The binder, an antibody Fv, covers a patch of strands, arginine-rich loops and a short helix on an MmcQ/YjbR family DNA-binding protein from Actinomycetospora, shown here as what may be a single domain. All structures and outcomes below are model predictions, and none has been tested by experiment.

Target: MATIEDVLSLGSSLERSYPVHVRRCLKFRVGQIVYVAFSLDETVMGFAFPKEERAALVAAQPDRFRLPRASELRFHWVEADLATLDPVEAREFVVDAWRMVVPKKLTRAYDLAHPHGPG

Starting design: VH: QVQLQESGGDLVKPGGSLRLSCAASGFTSKYDYDNWVRQAPGKGLEWLSSILNDGSDINYADSVKGRFTISRDNAKNSLYLQMNSLRAEDTAVYYCARDDTESWFGIYFLYWGQGTLVTVSS VL: QSALTQPPSASGSPGQSVTISCTGTSSDIGGRNFVSWYQQHPGKAPKLMIYEDSMRPSGVPDRFSGSKSGNTASLTVSGLQAEDEADYFCSSNINEEYLVFGGGTKLTVL

A model of the two together, with the target as the first chain:
């Protein structure tokens, strides 16, 4: 079962990434772009995810993932219940979300340094 | 249905103090923020302060930090703004407003009170 | 905080459409920040007309529509009616936290 503690170090260590609290909710940003955010009770992780692929993800695993509210559907974004994720897959979602918000040069450098993923 | 009503606006001399109240009823979500927003005569809106409904998170705009204090009394379902060291530029209609904390990306005020006028003048 | 720029006035005849612009920067409207629009009749509290760029609260007619492109948000009022005569304010977040408002646009129905 994943928690914020399983991904928190990635929010500060990924290139150009920093964690912040906005209205008490933890978020990971690159510049002004939020790519991961957590609900106030820390049970839900929202994260950048291709909007072209998320309907299939939610349909395949509706007890783990859900679409954001209607007004947010225009963003590349999806929500997961943290308790339904294992820590390894939670970290992989965080890194994939980060890849969506940085130049490919940085993602290639990361991949070369981490050939087996974030661990 | 959320309903908000302000009271306590008055004429006050510079350097004076005033306490505004906002009677609130109804609930929208577990984590609603209540806010104070003001509008100087003929001008736009300025956000001043917010407080989470359990009192655990309080924020202030730089223009009022150190002079204004937001608070709640949940037993009375009331929001307060204590304004000290008032200045002429604090002359405005003061509104209480409530926002929806469930949005990932935005703040907006669905519920507003009717406003109460504060005039700071010699 | 960045000021949001609105035209000071706009006008149209009954039945026409009017678009009110709200221009900011990449730090507010141009970022991943939502825009909201408020209507204010004289002596009344602001009323939320559009939230989250383009969504309407319950009870707001669909002739009010919002959009955003780049650093500019737009409110379009179609099928103008006399009661639409009011001030209109845009707002945006900065970093999902701060709210800034535009200076307002007075809409006159001719």
């Amino acid at each position: 079962m994943a928690t914020i503690e399983d991904v928190l170090s990635l929010g500060s260590s990924l290139e150009r990434s920093y964690p912040v609290h906005v209205r008490r909710c933890l978020k990971f940003r690159v510049g002004q772009i939020v790519y991961v955010a957590f609900s106030l009770d820390e049970t839900v992780m929202g994260f950048a995810f291709p909007k072209e692929e998320r309907a299939a993800l939610v349909a395949a695993q509706p007890d783990r993932f859900r679409l954001p509210r209607a007004s947010e559907l225009r963003f590349h974004w999806v929500e997961a219940d943290l308790a339904t994720l294992d820590p390894v897959e939670a970290r992989e979602f965080v890194v994939d979300a980060w890849r969506m918000v940085v130049p490919k040069k940085l993602t290639r450098a990361y991949d070369l340094a981490h050939p087996h993923g974030p661990g | 249905q959320v309903q908000l009503q302000e009271s306590g606006g008055d004429l006050v001399k510079p350097g004076g103090s005033l306490r505004l109240s906002c009677a609130a009823s109804g609930f929208t979500s577990k984590y609603d923020y209540d806010n104070w927003v003001r509008q100087a005569p003929g001008k736009g809106l300025e956000w001043l302060s917010s407080i989470l409904n359990d009192g655990s998170d309080i924020n202030y705009a730089d223009s009022v930090k150190g002079r204004f204090t937001i608070s709640r009394d949940n037993a009375k379902n009331s929001l307060y703004l204590q304004m000290n060291s008032l200045r002429a530029e604090d002359t405005a209609v003061y509104y209480c407003a409530r926002d929806d904390t469930e949005s990932w990306f935005g703040i907006y005020f669905l519920y507003w009170g009717q406003g109460t006028l504060v005039t700071v003048s010699s | 905080q960045s000021a949001l720029t609105q035209p000071p006035s706009a006008s149209g005849s009954p039945g026409q459409s009017v678009t009110i612009s709200c221009t900011g920067t990449s730090s507010d409207i141009g970022g991943r920040n939502f825009v909201s629009w408020y209507q204010q009749h004289p002596g009344k509290a602001p009323k939320l007309m559009i939230y989250e760029d383009s969504m309407r609260p319950s009870g707001v007619p669909d002739r009010f529509s919002g959009s955003k492109s780049g650093n500019t948000a737009s409110l379009t009022v179609s099928g103008l009616q006399a009661e639409d005569e009011a001030d209109y304010f845009c707002s945006s977040n900065i970093n999902e936290e701060y709210l800034v408002f535009g200076g307002g646009t007075k809409l006159t129905v001719l």

Heavy-chain residues carry the prefix H:, light-chain residues L:, and target residues none. Numbering is sequential along each chain.

## Variant 1: L:E96Q

In CDR-L3, L:E96 forms a salt bridge with R29 and rests against V34. What happens when L:E96Q removes its charge?

Prediction: The variant is favored by the calculation and becomes the running best. The glutamine gives up both contacts and hydrogen-bonds to K27. A neutral amide may suit this spot better, though the contacts alone do not explain why.

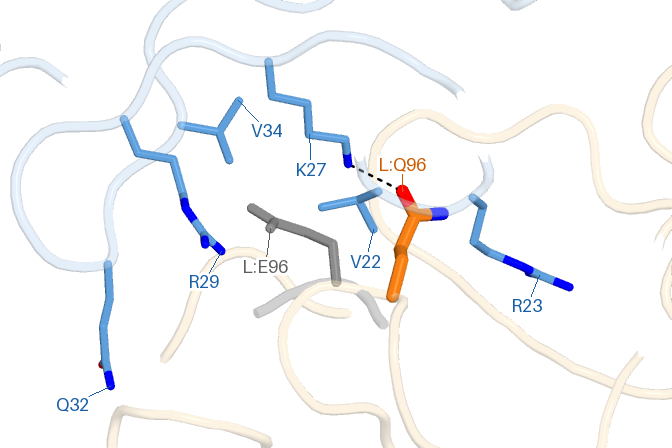
L:E96Q near K27, R29 and V34, with the old side chain gray, the new one orange and target residues blue. Dashes in these pictures mark polar contacts in a single prediction; some don't hold up in repeat predictions, and the text doesn't count them.

## Variant 2: H:Y33Q and H:S56Y

H:Y33 in CDR-H1 lies against R23 and hydrogen-bonds to its backbone, while H:S56 in CDR-H2 touches and hydrogen-bonds to R24. How do H:Y33Q and H:S56Y fare together?

Prediction: The pair underperforms badly in silico and is dropped. The model cannot place the binder reliably. Losing one ring beside R23 or crowding another against R24 could be responsible.

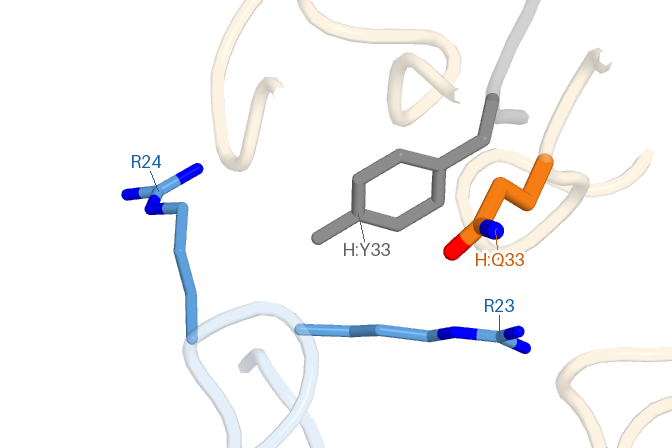
H:Y33Q beside R23 and R24.

## Variant 3: H:D99Y and L:D53F

H:D99 in CDR-H3 makes a salt bridge with R23, as L:D53 in CDR-L2 does with R74. What follows from the aromatic replacements H:D99Y and L:D53F?

Prediction: The calculation strongly disfavors them, and the running best stands. No dependable binding arrangement emerges. Neither ring can balance an arginine's charge, but their separate costs are unknown.

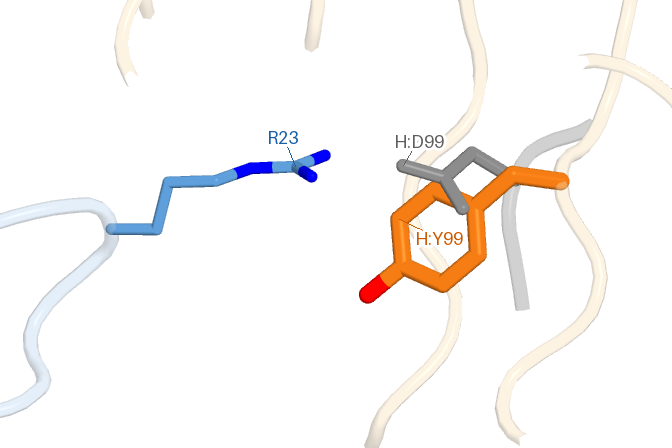
H:D99Y near R23, overlaid on the earlier design's pose.

## Variant 4: H:E102W

H:E102 in CDR-H3 hydrogen-bonds to R69 through its backbone. What does a bulky side chain, H:E102W, do here?

Prediction: It underperforms in silico and is set aside. The backbone bond survives and the ring reaches S39, but L:R32 loses touch with I33 and L:E52 sits near the like-charged E72. These shifts may outweigh the added packing.

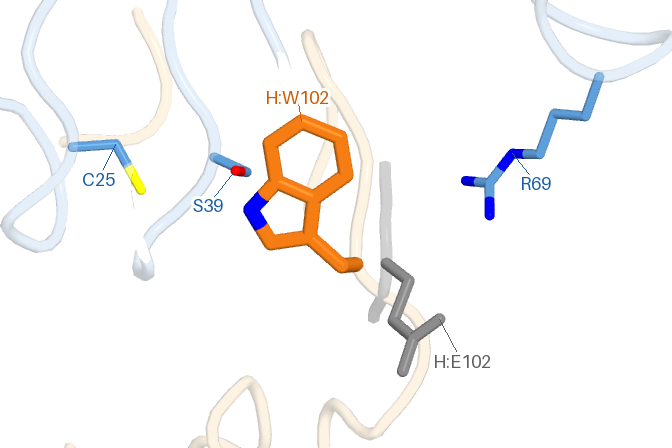
H:E102W with S39 and R69.

## Variant 5: H:I107S and L:E52Y

H:I107 in CDR-H3 leans on R23. L:E52 in CDR-L2 pairs with R69 and both touches and hydrogen-bonds to S71. What is the combined effect of H:I107S and L:E52Y?

Prediction: The variant is about level with the running best, which is retained. The serine hydrogen-bonds to R23, and the tyrosine packs against E72 and F75, with hydrogen bonds to E72 and, through backbone, R74. H:D100 takes over the R69 salt bridge, while L:D53 loses its bridge to R74. Gains and losses seem to cancel.

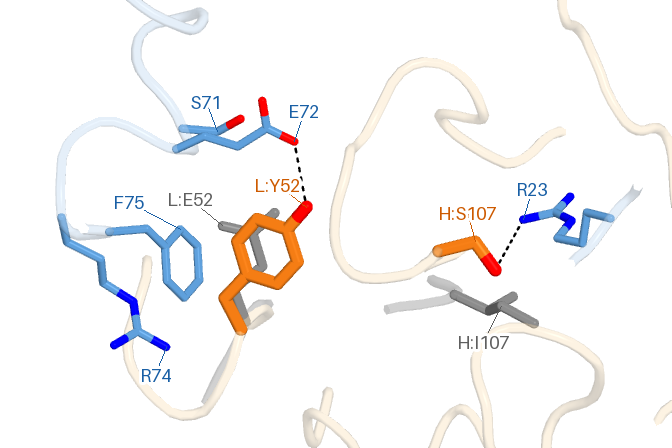
L:E52Y and H:I107S with R23, E72, R74 and F75, the old binder overlaid on the new pose.

## Variant 6: H:L52A

H:L52 in CDR-H2 sits against R24. What comes of shortening it with H:L52A?

Prediction: The variant outperforms the running best by a wide margin in silico and takes its place. Alanine still touches R24, which gains hydrogen bonds from H:Y33, H:N53 and the H:K30 backbone. The bonds from H:S56 to R24 and H:Y33 to R23 drop out. The smaller side chain probably lets R24 settle among polar partners.

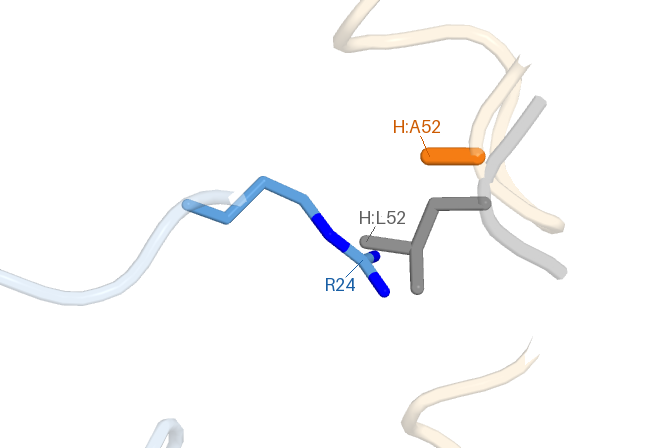
H:L52A next to R24.

## Variant 7: L:D53E and L:N95E

L:D53 pairs with R74. L:N95 in CDR-L3 touches and hydrogen-bonds to Q32, and makes a backbone hydrogen bond with R29. How does the interface respond to L:D53E and L:N95E?

Prediction: The pair is disfavored by the calculation and is not kept. L:E53 preserves the salt bridge, but L:E95 only grazes V22, R29 and Q32, and L:G31 loses its backbone bond to R74. The missing hydrogen bonds are a plausible cause.

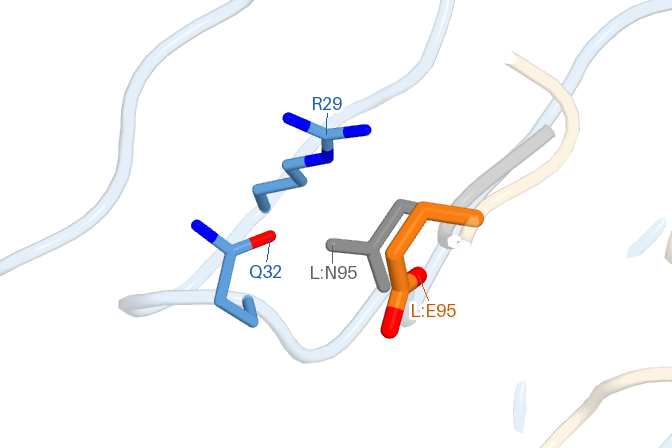
L:N95E with R29 and Q32.

## Variant 8: L:D53E

What does L:D53E do alone, lengthening the acid that pairs with R74?

Prediction: The calculation finds little difference, so the running best is unchanged. The salt bridge persists, suggesting that either acid serves. This points to L:N95E as the likely liability in the previous variant.

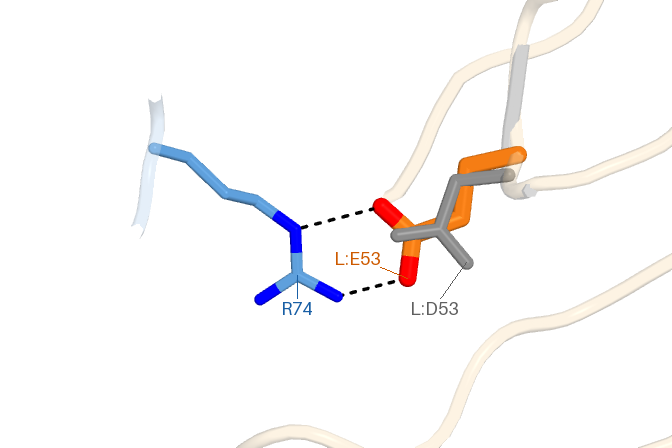
L:D53E beside R74.

## Variant 9: H:D57L

H:D57 in CDR-H2 rests against R24. How does leucine, similar in size but hydrophobic, fare in H:D57L?

Prediction: It is heavily disfavored by the calculation and discarded. Leucine touches H21, R23 and R24, but the hydrogen bonds from H:Y33 to R24 and H:S103 to E72 disappear. Broader contact apparently cannot replace an acid beside this positively charged loop.

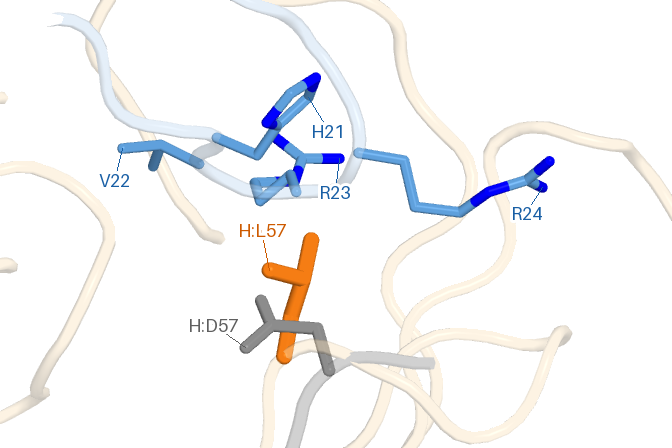
H:D57L with H21, R23 and R24, the old binder overlaid on the new pose.

## Variant 10: H:N53G

H:N53 in CDR-H2 hydrogen-bonds to R24. What happens when H:N53G removes its side chain?

Prediction: The variant underperforms in silico and is not carried forward. Glycine makes no lasting target contact, although H:S56 regains its bond to R24. The lost amide or a more flexible loop could account for the decline.

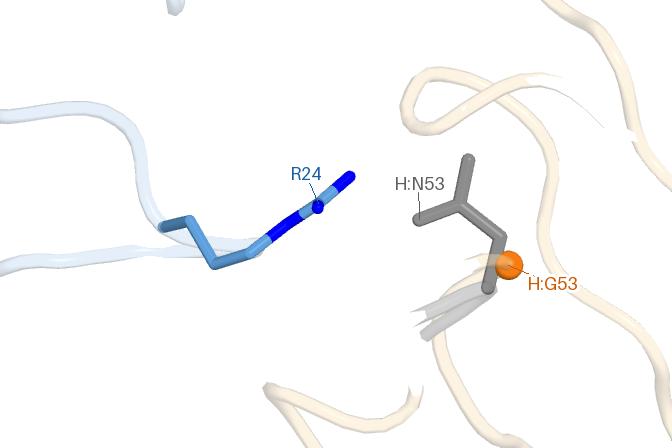
H:N53G near R24.

## Variant 11: H:Y33H and L:E97V

H:Y33 now lies against R23 and hydrogen-bonds to R24. L:E97 in CDR-L3 touches V22 and forms a salt bridge with R29. What do H:Y33H and L:E97V bring?

Prediction: Together they underperform severely in silico, leaving the running best in place. Histidine touches and hydrogen-bonds to R23 but misses R24, while valine merely brushes V22 and R23. Each replacement gives up a link to an arginine, so either could be at fault.

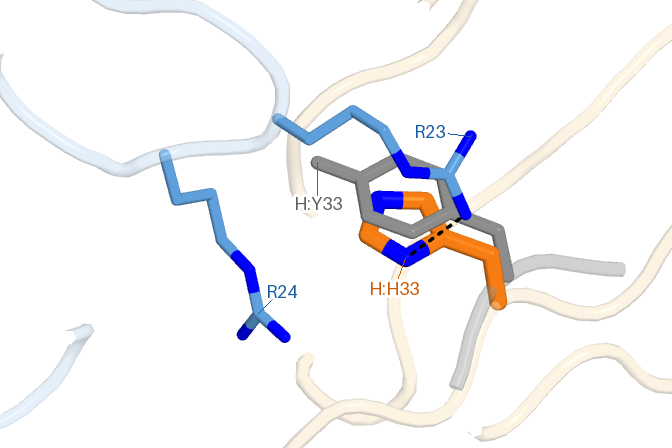
H:Y33H with R23 and R24.

## Variant 12: H:W104F and L:E52D

H:W104 in CDR-H3 nestles among A37, F38, V44, G46, E72, W77 and E79. It hydrogen-bonds to E79 and makes backbone bonds with K27 and E72. L:E52 engages R69 and S71. What results from shrinking both with H:W104F and L:E52D?

Prediction: The calculation favors the pair, which becomes the running best. Phenylalanine keeps most of the packing and the K27 bond and adds S39, while giving up V44, E72 and the E79 hydrogen bond. Aspartate holds S71 but releases R69, which gains a hydrogen bond from H:S103. The smaller residues may fit more comfortably, but neither can be credited alone.

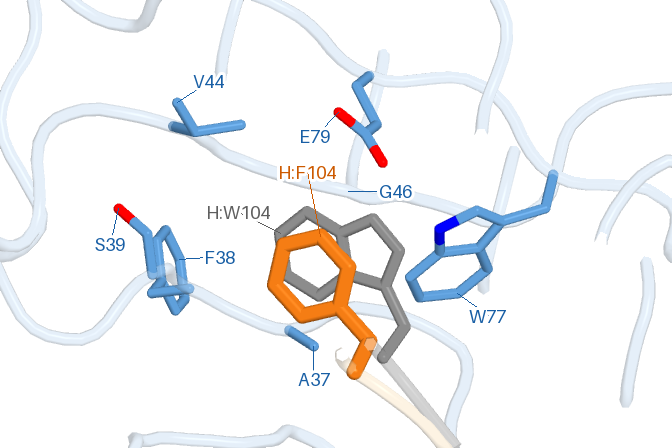
H:W104F among A37, F38, S39, G46, W77 and E79.

## Variant 13: H:D99W

H:D99 still forms its salt bridge with R23. What is the effect of H:D99W on its own?

Prediction: The variant is sharply disfavored by the calculation and dropped. As with the variant containing H:D99Y, the binder's placement becomes uncertain. Lost charge, added bulk or both probably explain it.

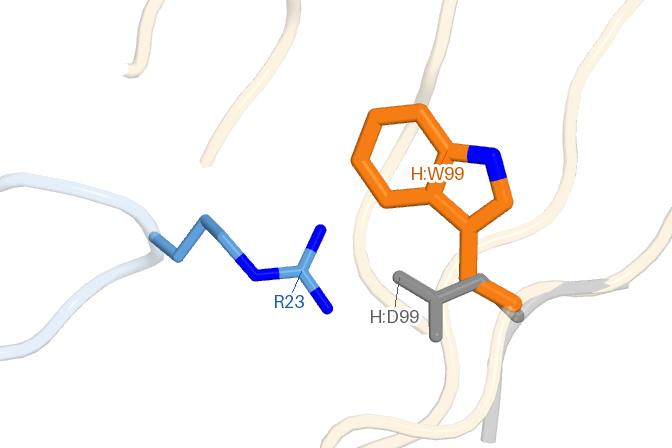
H:D99W near R23, overlaid on the earlier design's pose.

## Variant 14: H:Y33P

In the running best, H:Y33 packs against R23 and hydrogen-bonds to both its backbone and R24. How does H:Y33P compare?

Prediction: It underperforms by a large margin in silico and is not adopted. The model finds no trustworthy complex. Proline lacks the aromatic ring and hydroxyl, and may also distort the loop. Every variant replacing this tyrosine fares poorly, though only this one isolates the position.

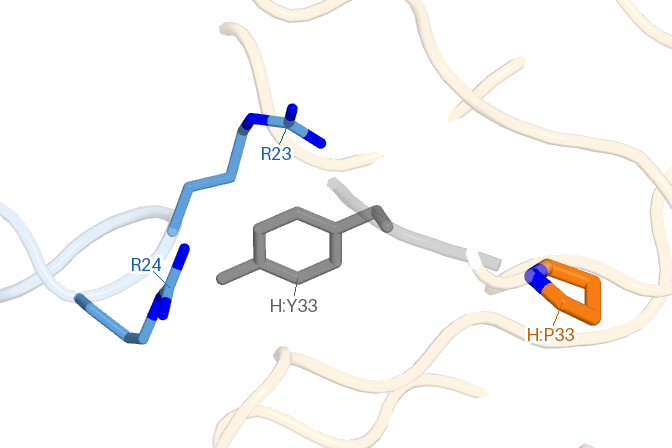
H:Y33P near R23 and R24, overlaid on the earlier design's pose.

## The resulting design

The overall best is variant 12, carrying L:E96Q, H:L52A, H:W104F and L:E52D. It far outperforms the starting design in silico, and its interface is predicted with confidence.

Final design: VH: QVQLQESGGDLVKPGGSLRLSCAASGFTSKYDYDNWVRQAPGKGLEWLSSIANDGSDINYADSVKGRFTISRDNAKNSLYLQMNSLRAEDTAVYYCARDDTESFFGIYFLYWGQGTLVTVSS VL: QSALTQPPSASGSPGQSVTISCTGTSSDIGGRNFVSWYQQHPGKAPKLMIYDDSMRPSGVPDRFSGSKSGNTASLTVSGLQAEDEADYFCSSNINQEYLVFGGGTKLTVL

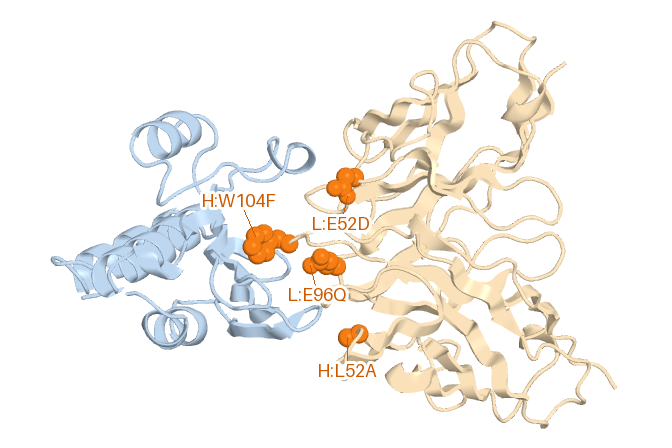
The final complex, with the target pale blue, the binder pale orange and the replaced side chains as orange spheres.

## What the target wants

Around R23 and R24, the predictions favor tyrosine at H:33, aspartate at H:57 and H:99, asparagine at H:53, and a small residue at H:52. On the surface around A37, F38, F75 and W77, the best design uses phenylalanines at H:104 and H:105, though the latter is never varied.

On the light chain, the predictions favor amides at L:95 and L:96, facing Q32 and K27, and accept either acid at L:53 opposite R74. L:D52 at S71 and L:E97 at R29 also belong to the best design, with evidence only from paired replacements.

The calculations chiefly disfavor trading polar partners of the target's arginines for hydrophobic or bulky side chains, even when those touch more of the surface.